# Mutating a minibinder against a CYTH domain-containing protein

The target is a CYTH domain-containing protein from Pseudomonadota.

Target sequence: MGIEIERRFLVETDAWRAAFSAGGGAARRLRQIYLAADETRTIRIRVTEGVSAALTIKLGAGLSRGEFEYAIPLADADAMAVGALGQPIDKTRHDIPLGRHTIELDVYEGALAHLVVAEIELETETDVLDLPAWLGREITGDPAYSNARLALAGRP

Starting binder: MSERQRELLERFADLLFKVAEKIAEDIAGIKDPEEKKEAAEEALSILLDAFDRWFERVLEAER

Backbone model:
Amino acid sequence: MGIEIERRFLVETDAWRAAFSAGGGAARRLRQIYLAADETRTIRIRVTEGVSAALTIKLGAGLSRGEFEYAIPLADADAMAVGALGQPIDKTRHDIPLGRHTIELDVYEGALAHLVVAEIELETETDVLDLPAWLGREITGDPAYSNARLALAGRP
Amino acid sequence: MSERQRELLERFADLLFKVAEKIAEDIAGIKDPEEKKEAAEEALSILLDAFDRWFERVLEAER
């Protein structure tokens, strides 16, 4: 079981693209479906680039949450989609360096088009970050922007 | 129950077994016995809830 600590921001300009190019980072397409979601617990299946899949269980409340994640066969991910909650989330994740941290910048597609969210995973809850000027409003912990809520209810 | 529904049920059951096995491996690393028990119970509870609701949706989709 891993612990995840992250900060999340809206991004409302294209200025991040120059930083992405300069950093030589990678991008990858993600499809996510939810099998269970409540305020403190989720079960998610993520398919990466259409070729690999993982099942993630997130548990707990607060800033640091327990996480179980397991690779699963792609065929199982496809079979589970029949019972998915809400709509699948499609997005492209871009890695942008930020010192010793990485910004994971997601550009959402389809029904969530034009939504762009940056996530920065921290080592501790007290990490100090030199935030780029192109980051917008911080939405850390805002339930309207959780991926589970986006799948169930769309953009806020 | 249709042939497709049976296949989906079997695949989900196999997945649950694999996930439970991996959860057990991760939980083995938790030192506090009380914390270990709580993590196991919570993870299995949400898996069973997800299976139950998933199966209901699969039955509805057969129509």

Every structure and binding outcome here is a computational prediction, not a measurement.

## Candidate 1: Asp26Tyr/Arg57Gln

The starting binder is the first working design. Its Asp26 touches target Phe68, while its Arg57 hydrogen-bonds to the target's Gly83 backbone and lies against Leu85. The result is a predicted loss, with no reliable binding pose. Glutamine may be too short to replace arginine, but either mutation could be responsible.

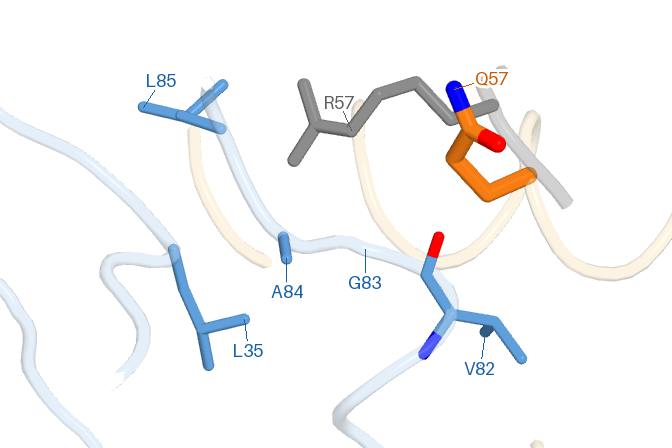
Arg57Gln, with the old side chain gray, the new one orange, and target residues including Gly83 and Leu85 blue. The close-ups each come from a single predicted structure, whose polar contacts are dashed; the text counts only contacts that most of the models share.

## Candidate 2: Ile23Val/Ile46Leu

Ile23, in the binder's first helix, meets target Phe68 and Tyr70. Ile46, in the second, meets target Arg41, Ile43 and Leu59. Predicted binding is essentially unchanged, so neither mutation is kept. Val23 retains both aromatic partners, and Leu46 trades target Leu59 for Ala36, suggesting some tolerance for similar hydrophobic side chains.

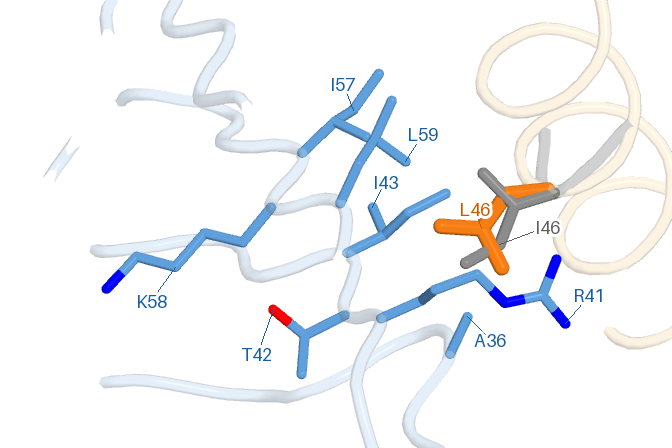
Ile46Leu among target Ala36, Arg41, Ile43 and Leu59.

## Candidate 3: Leu8Pro/Arg57Lys

Binder Leu8 rests on target Ala79, and Arg57 bonds to the target's Gly83 backbone. A predicted loss follows, and the binder cannot be placed with confidence. Proline probably disturbs the first helix, while lysine keeps arginine's charge without its hydrogen-bonding geometry.

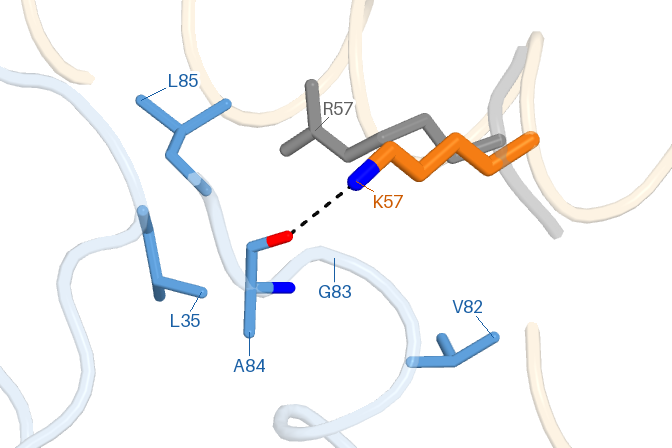
Arg57Lys beside target Gly83, Ala84 and Leu85.

## Candidate 4: Arg4Gln/Arg57Ser

Binder Arg4 only grazes target Val82, whereas Arg57 engages target Gly83 and Leu85. This pair gives a predicted loss and an uncertain pose. Since Arg4 makes so little contact, shortening residue 57 is the likelier cause.

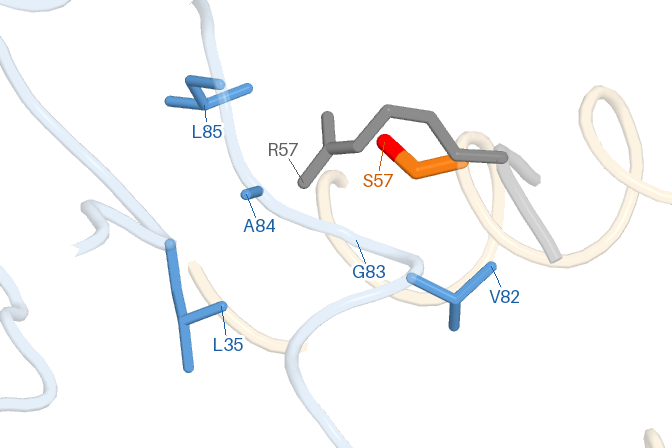
Arg57Ser near target Val82, Gly83 and Leu85.

## Candidate 5: Asp26Thr/Ile27Leu

Both binder residues face target Phe68, Asp26 closely and Ile27 marginally. The outcome is a predicted loss, without a dependable pose to explain it. Threonine removes a charge and suits helices poorly, either of which might matter.

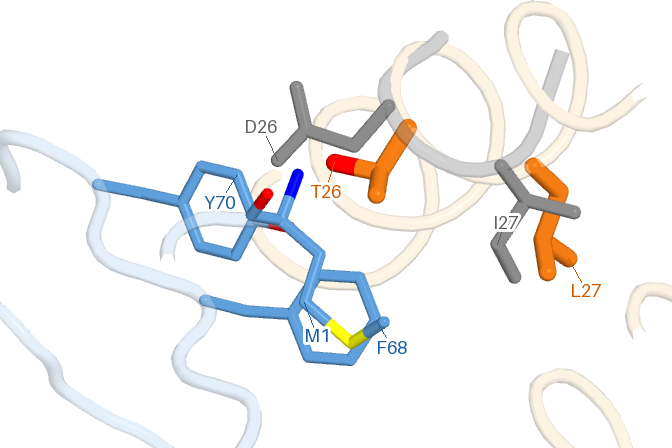
Asp26Thr/Ile27Leu laid onto the working design's pose, near target Phe68 and Tyr70.

## Candidate 6: Glu42Gln/Leu47Ile

On the binder's second helix, Glu42 contacts target Leu59 and Leu47 contacts target Ile57. Together the mutations bring a predicted loss, leaving the pose unresolved. Removing a negative charge near target Arg41 could hurt, as could moving the side chain's branch point at position 47.

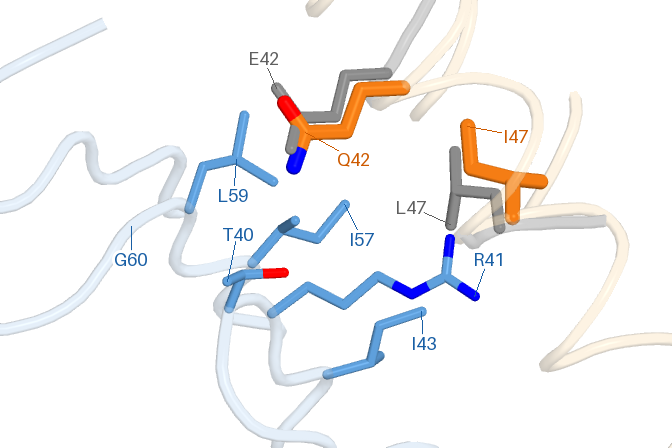
Glu42Gln/Leu47Ile with target Arg41, Ile57 and Leu59.

## Candidate 7: Arg11Gln/Phe12Tyr

Binder Arg11 forms a salt bridge with target Asp76 and touches Ala75, while binder Phe12 sits on target Met80. The prediction is a loss, and no trustworthy pose emerges. Glutamine cannot form the salt bridge, and tyrosine may push a hydroxyl into a hydrophobic patch.

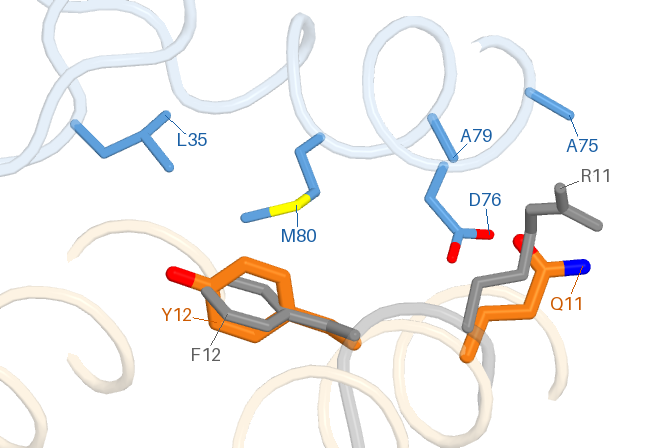
Arg11Gln/Phe12Tyr opposite target Ala75, Asp76 and Met80.

## Candidate 8: Asp49Met/Arg53Asn

In the binder's second helix, Asp49 brushes target Arg41 and Arg53 has no consistent partner. This is a predicted gain and becomes the working design.

Met49 now packs against target Ala36, while Asn53 hydrogen-bonds to the target's Leu35 backbone and touches Leu85. Binder Glu42 and Ser45 pick up hydrogen bonds to target Arg41, though Trp54 loses its bond to target Met80. The likely benefit is that two nearly idle positions join the interface, but their contributions cannot be separated.

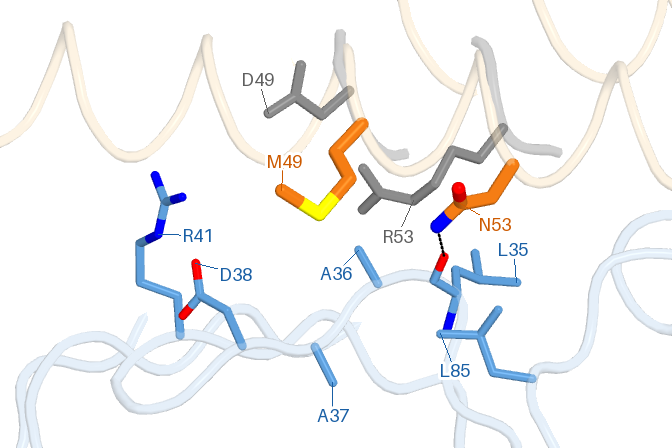
Asp49Met/Arg53Asn alongside target Leu35, Ala36 and Leu85.

## Candidate 9: Asp26Leu/Glu42Arg

Binder Asp26 now hydrogen-bonds to target Tyr70 as well as touching Phe68. Binder Glu42 meets target Leu59 and bonds through its backbone to target Arg41. The predicted loss is large, with no credible pose. Leucine's side chain cannot hydrogen-bond, and the new arginine may be repelled by target Arg41.

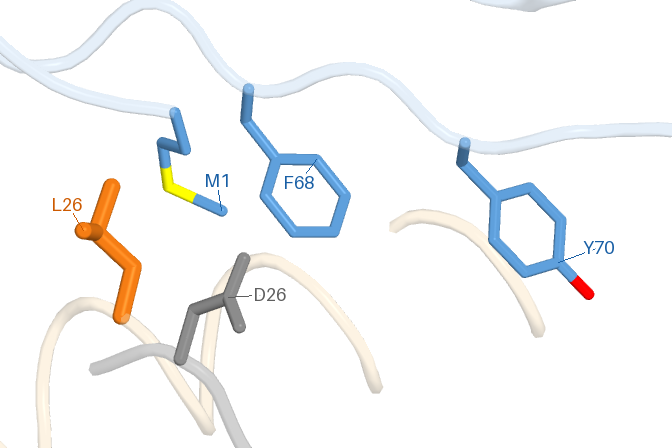
Asp26Leu next to target Phe68 and Tyr70.

## Candidate 10: Val19Ile/Ile23Ala

These positions are one turn apart on the binder's first helix. Val19 contacts target Leu55 and Tyr70, and Ile23 contacts target Ile57, Phe68 and Tyr70. A large predicted gain makes this the working design.

Ile19 keeps the same partners, while Ala23 retains only target Tyr70, through packing and a backbone hydrogen bond. The contacts alone do not explain the gain. Perhaps adding bulk on one turn and removing it from the next seats the helix better on the target's strands.

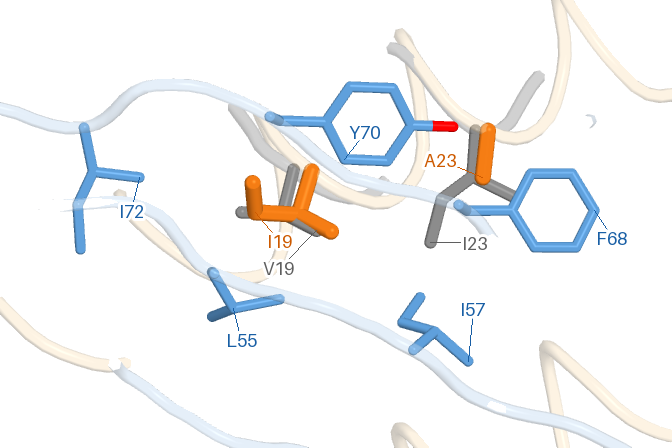
Val19Ile/Ile23Ala facing target Leu55, Ile57, Phe68 and Tyr70.

## Candidate 11: Arg57Glu/Val58Ile

Binder Arg57 lies on target Gly83 and now bonds to the Ala84 backbone, while binder Val58 skims target Val82. The pair produces a large predicted loss and no reliable placement. Glutamate cannot donate a hydrogen bond to a backbone carbonyl, which may be the main cost.

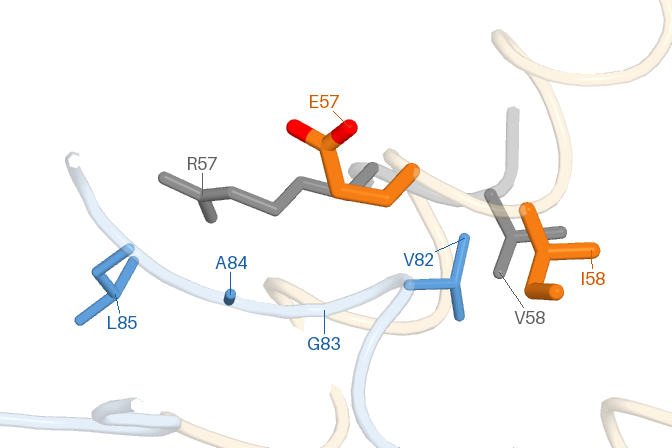
Arg57Glu/Val58Ile by target Val82, Gly83 and Ala84.

## Candidate 12: Leu47Phe/Ala50Gly

Binder Leu47 spans target Ile43 and Ile57, and binder Ala50 rests on target Leu35. Here the model predicts a large loss. Phe47 holds only target Ile57, Gly50 makes just glancing contacts, and binder Phe12 loses target Leu35. The ring may fit poorly, while glycine removes a packing methyl and probably loosens the helix.

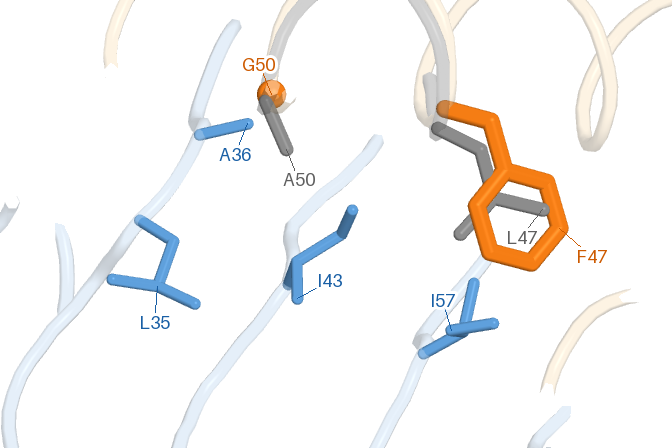
Leu47Phe/Ala50Gly with target Leu35, Ile43 and Ile57.

## Candidate 13: Ile19Thr/Asp26Arg

Binder Ile19 sits against target Leu55 and Tyr70, and binder Asp26 engages target Phe68 and Tyr70. A large predicted loss results. Thr19 shifts to target Ile57, Arg26 keeps target Phe68 without the Tyr70 hydrogen bond, and binder Leu47 loses both its partners. A smaller, polar residue at 19 plausibly suits this hydrophobic surface badly, though Arg26 may share the blame.

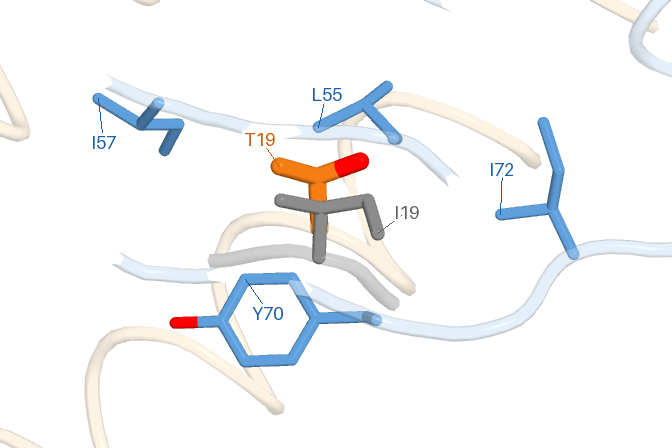
Ile19Thr among target Leu55, Ile57 and Tyr70.

## Candidate 14: Trp54Phe/Ala61Leu

Binder Trp54 covers target Met80, Val82 and Gly83. Ala61, in the binder's terminal loop, scarcely reaches target Val82. The outcome is a predicted gain, and both mutations enter the working design.

Phe54 keeps tryptophan's partners, while binder Leu61 and Leu8 now both pack against target Val82. Better burial of that valine is a reasonable explanation, although neither mutation is tested alone.

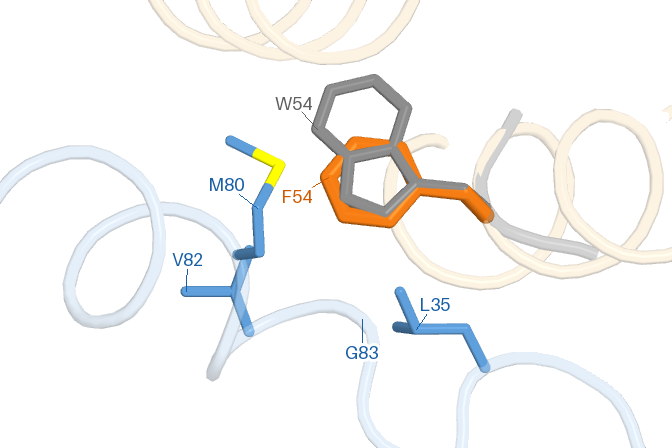
Trp54Phe against target Met80, Val82 and Gly83.

## Candidate 15: Leu47Ser/Arg57Tyr

Binder Leu47 contacts target Ile43 and Ile57, and binder Arg57 contacts target Gly83 and Ala84. This brings a large predicted loss, and the pose becomes uncertain. Serine probably leaves a hydrophobic gap, and tyrosine may be unable to reproduce arginine's bond to the target backbone.

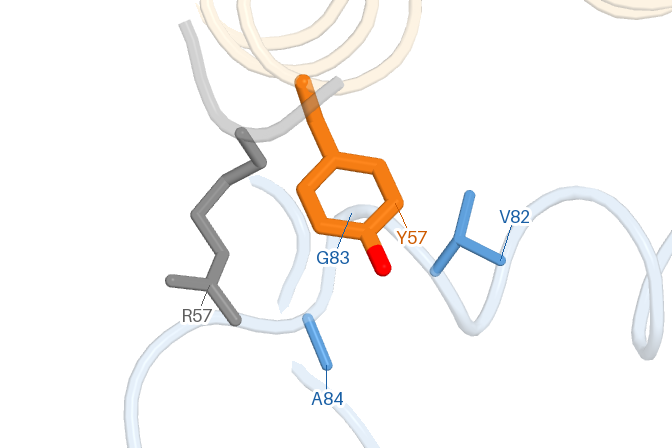
Arg57Tyr near target Val82, Gly83 and Ala84.

## Candidate 16: Gly29Lys/Ser45Glu

Binder Gly29 has no lasting target contact, and Ser45 only brushes target Arg41. Predicted binding stays about level, so the working design stands. Lys29 finds no steady partner. Glu45 forms a salt bridge with target Arg41, but binder Glu42 loses its backbone bond to that residue, so the effects may cancel.

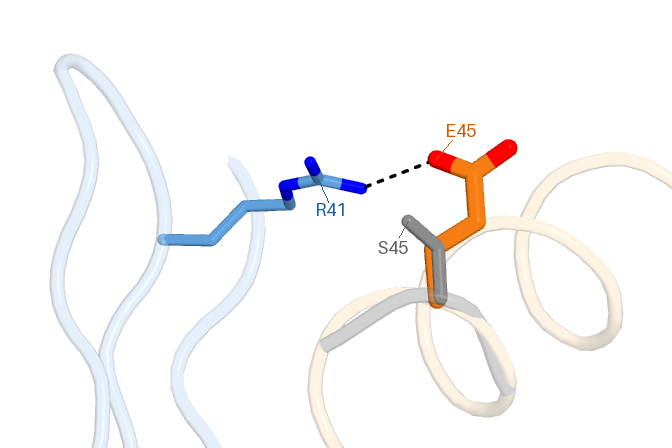
Ser45Glu beside target Arg41.

## Candidate 17: Arg11Leu/Glu42Asp

Binder Arg11 pairs with target Asp76, bonds to the Ala75 backbone and lies across Ala79 and Met80. Binder Glu42 pairs with target Arg65 and also contacts Arg41 and Leu59. The result is a predicted loss.

Leu11 keeps only target Met80, Asp42 moves its salt bridge to target Arg41, and binder Leu8 loses target Val82. The new charge pair apparently fails to make up for the lost interactions.

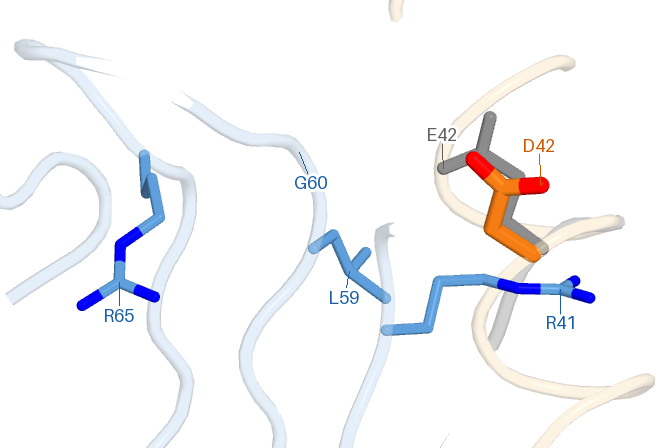
Glu42Asp with target Arg41, Leu59 and Arg65.

## The final design and what the target wants

The best design is candidate 14, a large predicted gain over the start with a confidently modelled interface. It carries Val19Ile/Ile23Ala/Asp49Met/Arg53Asn/Trp54Phe/Ala61Leu.

Final sequence: MSERQRELLERFADLLFKIAEKAAEDIAGIKDPEEKKEAAEEALSILLMAFDNFFERVLELER

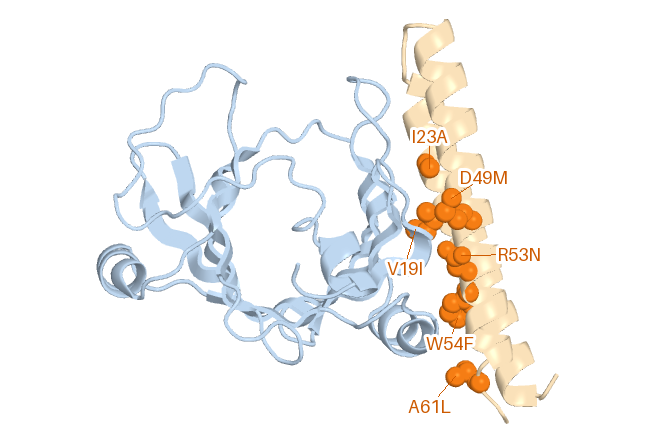
The final complex, with the target pale blue, the binder pale orange, and side chains that differ from the start as orange spheres.

The predictions favor a closely fitted hydrophobic center over the target's strands. The binder's Ile19 and small Ala23 work as a pair at target Tyr70, while binder Ile46, Leu47, Met49 and Ala50 cover target Leu35, Ala36, Ile43 and Ile57. On the target helix, Met80 and Val82 suit the nonpolar side chains of binder Leu8, Phe12, Phe54 and Leu61.

Around that center, they favor specific polar partners: binder Arg11 for target Asp76, Asp26 for target Tyr70, Glu42 for target Arg65, and the hydrogen-bond donors Asn53 and Arg57 for the target backbone at Leu35 and Ala84.

Every candidate that replaces binder Arg11, Asp26, Glu42, Leu47 or Arg57 shows a predicted loss, even with conservative swaps, although paired mutations leave individual blame uncertain. With the same caveat, the predictions argue against proline or glycine at helical contact positions, polar residues in the hydrophobic center, and a positive charge facing the target's arginines.